Researcher: The target is a toxin, or possibly one domain of it, with this sequence: MPTYEVQVRPAAIRALRRIAHADRDRIQAAIGLLAADPRPPNSHRLAGRPAYRVRVGDYRIIYTCDDGLLVIVVVTLGHRRDVYRR

The starting design is a 93-residue minibinder: MTRKELLKLLLEDFIFNGKKYVYSEKLIKVVEKFAEDFYKVIEKRIDITLEEVEEVFEDWSYELEKNLKKYGISEEDLDDFLIFMNEVLGELE

The two are predicted to dock like this:
């Protein structure tokens, strides 16, 4: 299984800084695991969008995955109640 | 078009075309029931505000979250509903 390069967008970095340390550590660990497994069992494609979500407790990591370039882009992340807001 | 009329069109699109958008059949059925009940509440209203729609959508999302097993839906279905509700709110602005 190839290893993906993980890129994190500025919006996701800013969101991480606002999250409590313990939750941030779990979220960062989940992001790291995507490099070896871009579609883990707890991930799902977003309905109607070319993006995925992976769950970490009440938090979601929203990312895109390019299998041709072997690149994952973490677009945003946050609490399930906030992360999908327009 | 009024916000009430647009809301009805968007909910009907979800109900009739939701499988095409990869929404689960169980989620579609629950939203259909919620929409029917809401239409009765607003039947005599000429129009509704965005804030009223936001409030009722939030109420539906909390009802679903507390009662996933009752409605036969998954955590993933709840997330899909949250995506749907925010897309509709954006269209109603």
């Amino acid at each position: 299984m190839p290893t993906y390069e993980v890129q994190v967008r500025p919006a996701a970095i800013r969101a991480l800084r606002r999250i409590a340390h313990a939750d941030r550590d779990r979220i960062q660990a989940a992001i790291g695991l995507l490099a070896a497994d871009p579609r883990p069992p707890n991930s799902h494609r977003l309905a109607g969008r070319p993006a995925y979500r992976v769950r970490v407790g009440d938090y979601r990591i929203i990312y895109t995955c390019d299998d041709g370039l072997l690149v994952i882009v973490v677009v945003t992340l946050g609490h399930r109640r906030d992360v999908y807001r327009r | 078009m009024t916000r009430k009329e647009l809301l009805k069109l968007l909910l009907e699109d979800f109900i009739f075309n939701g499988k095409k958008y990869v929404y689960s059949e169980k989620l579609i059925k629950v939203v259909e029931k919620f929409a029917e009940d809401f239409y009765k509440v607003i039947e005599k209203r000429i129009d509704i505000t965005l804030e009223e729609v936001e409030e009722v959508f939030e109420d539906w999302s909390y009802e679903l979250e507390k009662n996933l097993k009752k409605y036969g839906i998954s955590e993933e279905d709840l997330d899909d509903f949250l995506i749907f509700m925010n897309e509709v709110l954006g269209e109603l602005e």

Where do they meet?

Modeller: At an arginine-rich site made of the target's strand residues H44, R53, R55 and R60 and its loop residues L46 to R49, R80, R81 and Y84 to R86. The binder's helix 4 brings acidic side chains to the arginines and hydrophobic ones to target L46 and Y84. Helix 3 meets target R81 and R85, and a binder loop reaches target A47. The complexes and every effect on binding are computed predictions, not measurements.

Researcher: What does the first step, N86I in helix 4, do?

Modeller: It is predicted to be deleterious. The asparagine rests against target Y84, but with isoleucine the model cannot place the binder reliably, so there are no new contacts to interpret. The starting design remains the running best.

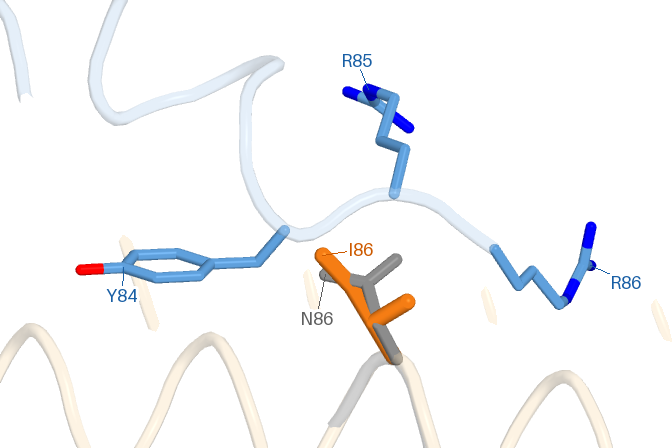
N86I laid onto the earlier pose, with the old side chain gray, the new one orange and target Y84, R85 and R86 blue. The close-ups each come from a single predicted structure, whose polar contacts are dashed; the description keeps to bonds found in a majority of the models.

Researcher: And D79W, in the same helix?

Modeller: That variant is less likely to bind, by the model, and is dropped. D79 forms salt bridges with target R53, R60 and R80 and a hydrogen bond to target Y84. Tryptophan yields no dependable complex, plausibly because a bulky, uncharged ring cannot replace a carboxylate among arginines.

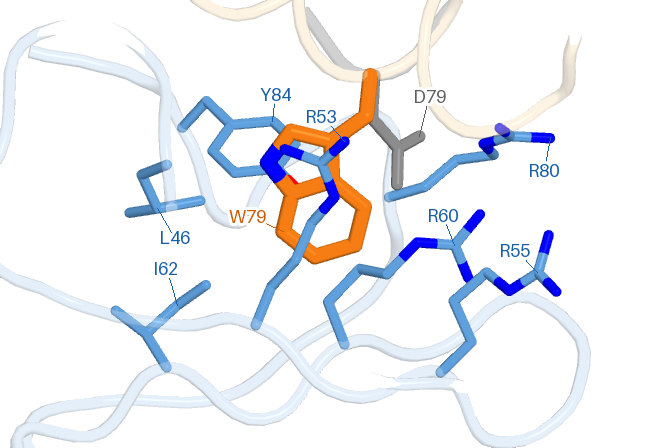
D79W laid onto the earlier pose, among target residues including R53, R60, R80 and Y84.

Researcher: What about E76D, a turn earlier?

Modeller: It is predicted to be beneficial and becomes the running best. Aspartate keeps the glutamate's contacts with target H44, R53 and R55, while adding packing and a salt bridge with R53. Elsewhere, binder Y21 gains a backbone-to-backbone hydrogen bond with target G48. The shorter side chain may hold the same charge in a more useful place.

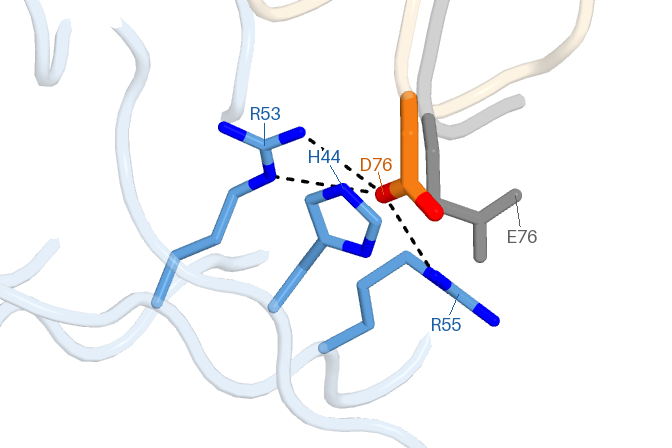
E76D with target H44, R53 and R55.

Researcher: How does Y23F, in the loop after helix 1, fare?

Modeller: This mutation is predicted to be damaging, so tyrosine stays. Y23 lies against target A47, and with phenylalanine the binder's placement becomes uncertain. Only a hydroxyl is removed, and the contact with A47 does not explain why that matters.

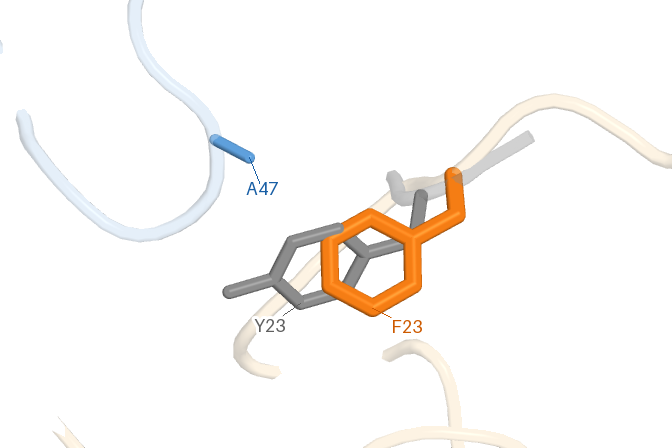
Y23F with target A47.

Researcher: Back in helix 4, what does E75D do?

Modeller: The variant is predicted to bind more tightly, and the mutation is carried forward. In the running best, E75 has a salt bridge with target R80. Aspartate keeps it, adds one with target R60 and recovers a backbone hydrogen bond to R80 seen in the starting design. Its shorter reach seems to suit the space between these arginines.

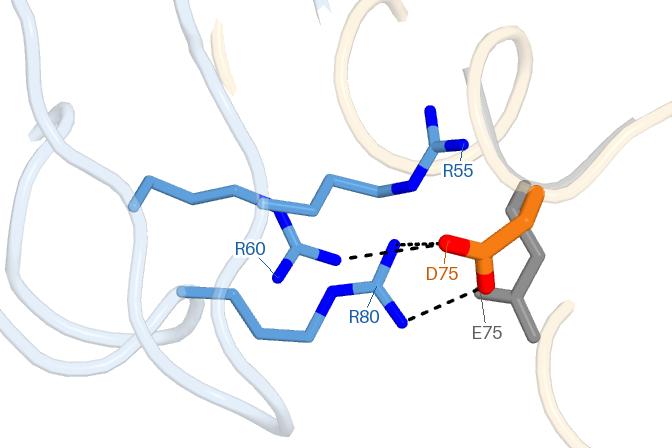
E75D with target R55, R60 and R80.

Researcher: What happens with Y23W in the loop?

Modeller: Weaker binding is predicted, and the running best stands. Tryptophan still lies against target A47, but binder D79 loses its hydrogen bond to target Y84, and binder I83 loses contact with target L46. The larger ring may nudge helix 4 out of position.

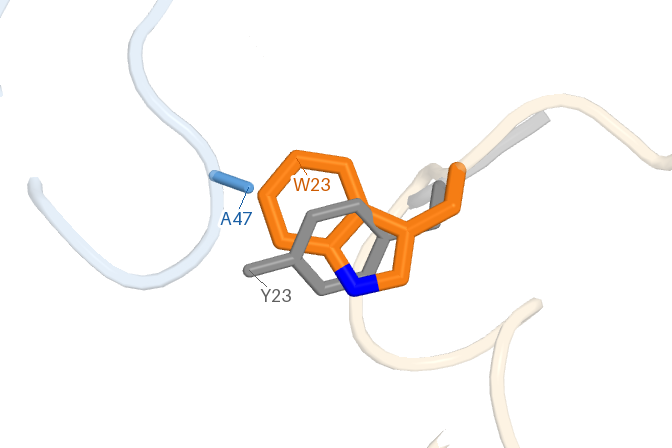
Y23W with target A47.

Researcher: And S61E, in helix 3?

Modeller: It is predicted to be strongly deleterious and is set aside. Serine makes a hydrogen bond to target R81, whereas the glutamate variant has no trustworthy docking arrangement. An acid near arginine looks attractive, but binder E58 and E65 already flank this position, so more negative charge may upset the local pairing.

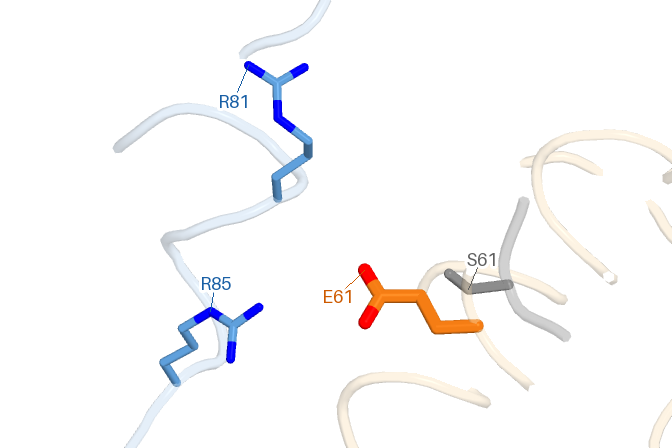
S61E with target R81 and R85.

Researcher: What about E93Y, at the binder's C-terminus?

Modeller: That step is predicted to be neutral. Neither glutamate nor tyrosine makes lasting contact with the target, which probably explains the indifference. The running best keeps E93.

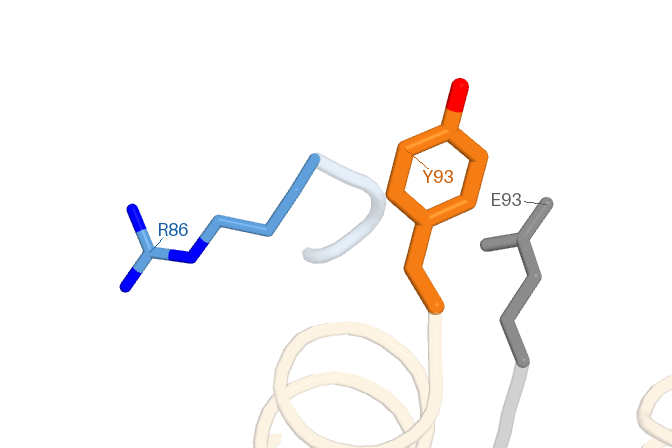
E93Y with target R86.

Researcher: How does S61D in helix 3 compare with the running best?

Modeller: It is far less likely to bind, by the model, so serine stays. Aspartate trades the hydrogen bond to target R81 for salt bridges with target R80 and R81, and binder E65 also engages R80. Meanwhile, binder D75 loses its salt bridges with target R60 and R80 and its backbone hydrogen bond. Helix 3 appears to draw R80 away from helix 4, so new salt bridges can come at the expense of existing ones.

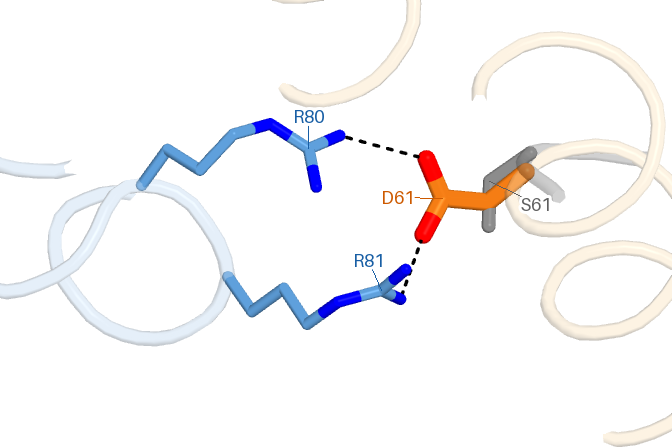
S61D with target R80 and R81.

Researcher: What does I83L do in helix 4?

Modeller: It is predicted to be advantageous and joins the running best. Isoleucine sits against target L46 and Y84, while leucine sits against target R49 and Y84. The side chains are equal in size but branch differently, so shape may be responsible. Leucine also generally suits helices better.

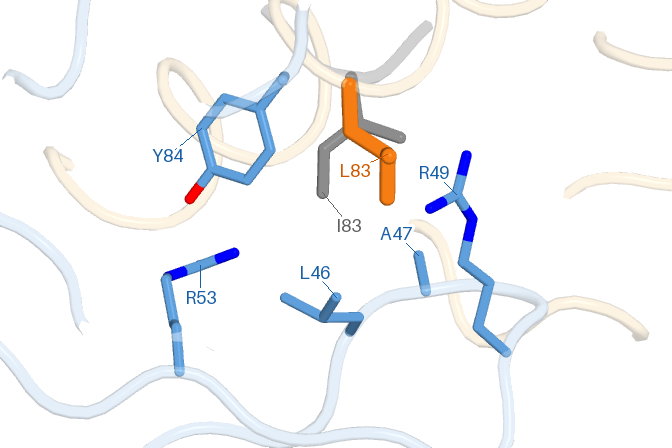
I83L with target L46, A47, R49, R53 and Y84.

Researcher: And D80Q, a turn back along that helix?

Modeller: The model predicts weaker binding, and the mutation is not kept. Binder D80 touches target A47 and forms a salt bridge with target R53. Glutamine instead touches target L46 and hydrogen-bonds to the backbone of A47, with the binder docked differently. The lost charge may have helped set its orientation.

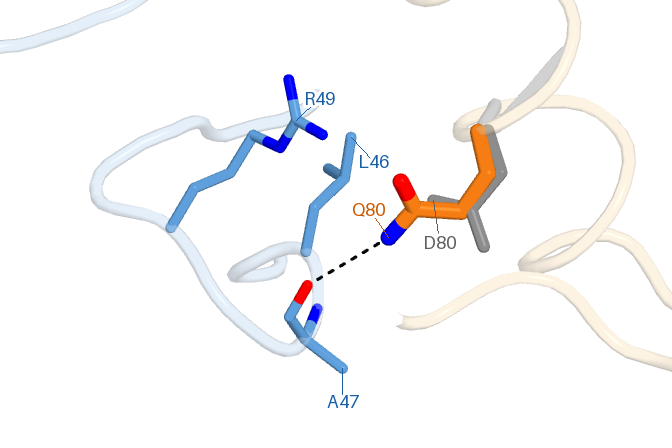
D80Q with target L46, A47 and R49, the old binder laid onto the new pose.

Researcher: What comes of N86D, further along helix 4?

Modeller: It is predicted to be damaging. Aspartate retains the asparagine's current packing against target Y84 and R85 and even adds a hydrogen bond to the backbone of target R86, so the contacts do not account for the result. Asparagine stays, having outranked both a hydrophobic and an acidic replacement.

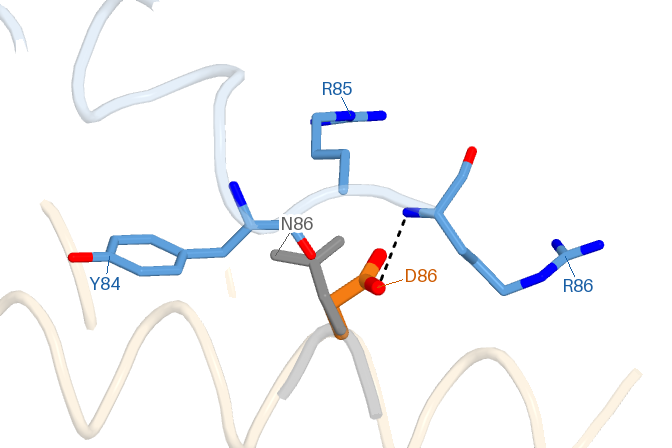
N86D with target Y84, R85 and R86.

Researcher: How about F16Q, in helix 1?

Modeller: This variant is more likely to bind, by the model, and becomes the running best. Neither residue has a persistent contact with the target. Elsewhere, binder L83 gains packing against target L46, while binder D79 loses its salt bridge with target R53. The effect is presumably indirect, and that exchange does not clearly explain it.

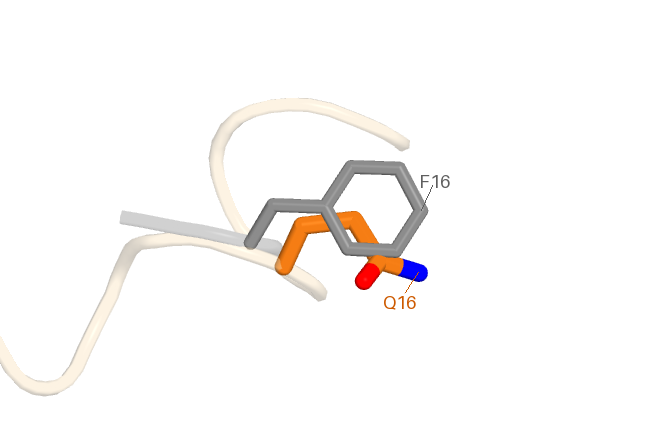
F16Q, with no target residue near enough to be drawn.

Researcher: What does Y23V do in the loop?

Modeller: It is predicted to be tolerated, with no real gain, so Y23 is retained. Valine only grazes target A47, where tyrosine rests against it, but binder L83 now reaches A47 and may compensate. An aromatic ring therefore seems dispensable here, at least in this background.

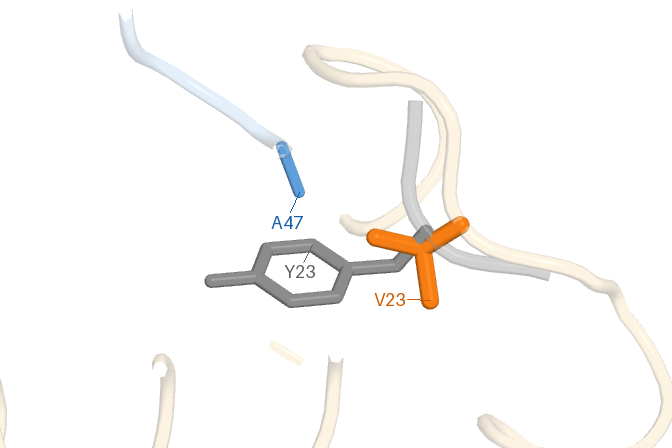
Y23V with target A47.

Researcher: And L82R, in helix 4?

Modeller: The variant is predicted to bind much more weakly and is discarded. Leucine lies against target Y84. Arginine presses against target R81 instead, bringing its positive charge close to target R80 and R81. Binder S61 and Y62 lose their contacts with R81, and binder L78 loses its packing with R80. Charge repulsion is the likely cause, outweighing a restored salt bridge between binder D79 and target R53.

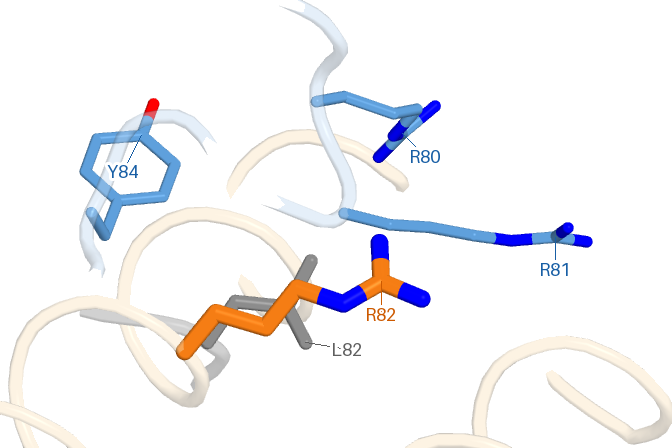
L82R with target R80, R81 and Y84.

Researcher: What about V22G, in the loop after helix 1?

Modeller: That mutation is predicted to be beneficial and is carried forward. Valine only brushes target R45 and A47, and glycine has just a faint contact with A47, so the contacts offer little explanation. Glycine's backbone freedom might let the loop settle more comfortably.

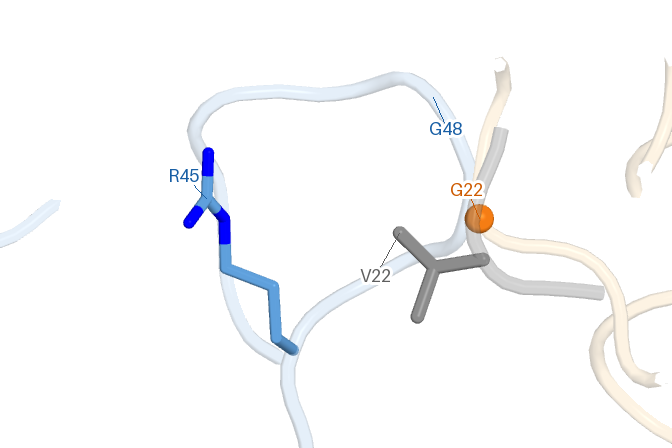
V22G with target R45 and G48.

Researcher: How does L83H in helix 4 fare?

Modeller: It is predicted to be neutral, and leucine stays. Histidine lies against target L46, R49 and Y84 just as leucine does, suggesting that fitting this patch matters more than being strictly aliphatic.

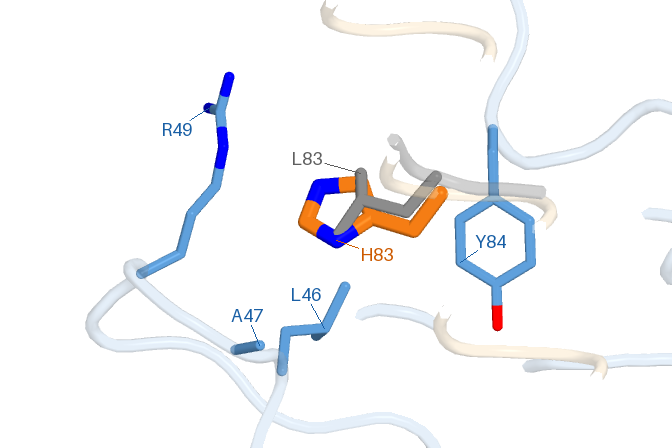
L83H with target L46, A47, R49 and Y84.

Researcher: Which design is best overall?

Modeller: The one carrying F16Q, V22G, E75D, E76D and I83L. By the model, it is far more likely to bind than the starting design, and its interface is predicted with confidence. Its sequence is: MTRKELLKLLLEDFIQNGKKYGYSEKLIKVVEKFAEDFYKVIEKRIDITLEEVEEVFEDWSYELEKNLKKYGISDDDLDDFLLFMNEVLGELE

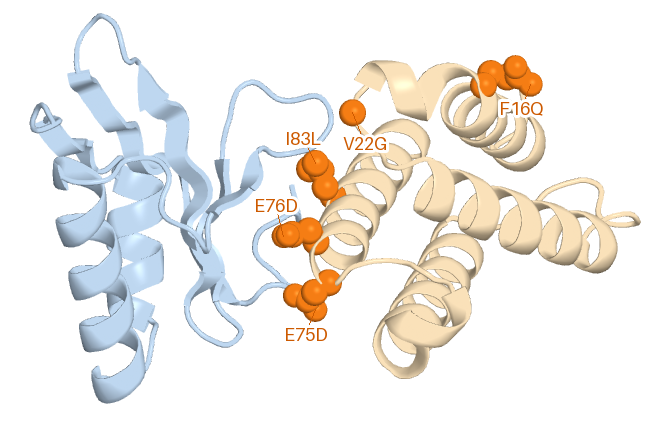
The whole final complex, with the target pale blue, the binder pale orange and side chains that differ from the start as orange spheres.

Researcher: So what does this target want from a binder?

Modeller: The predictions favor an acidic face on helix 4. Aspartates at binder positions 75, 76, 79 and 80 meet target R53, R55, R60 and R80, with aspartate preferred to glutamate at 75 and 76, and binder E87 pairs with target R49. Alongside them, leucines at 78, 82 and 83 cover target R80, Y84, L46 and R49. Histidine also serves at 83, and asparagine is the preferred residue of those tried at 86.

On helix 3, they favor a small, uncharged serine at 61, with binder Y62 and E65 holding target R81 and binder E58 pairing with target R85. Near target A47 and G48, they favor a backbone hydrogen bond from binder Y21, glycine at 22, and tyrosine or valine at 23. Away from the interface, glutamine is preferred to phenylalanine at 16.

Above all, the predictions argue against an acid at binder position 61 or an arginine at 82. They also disfavor tryptophan at 79, glutamine at 80, and phenylalanine or tryptophan at 23. Even on so positive a surface, negative charge is expected to help only where it fits the surrounding pairings.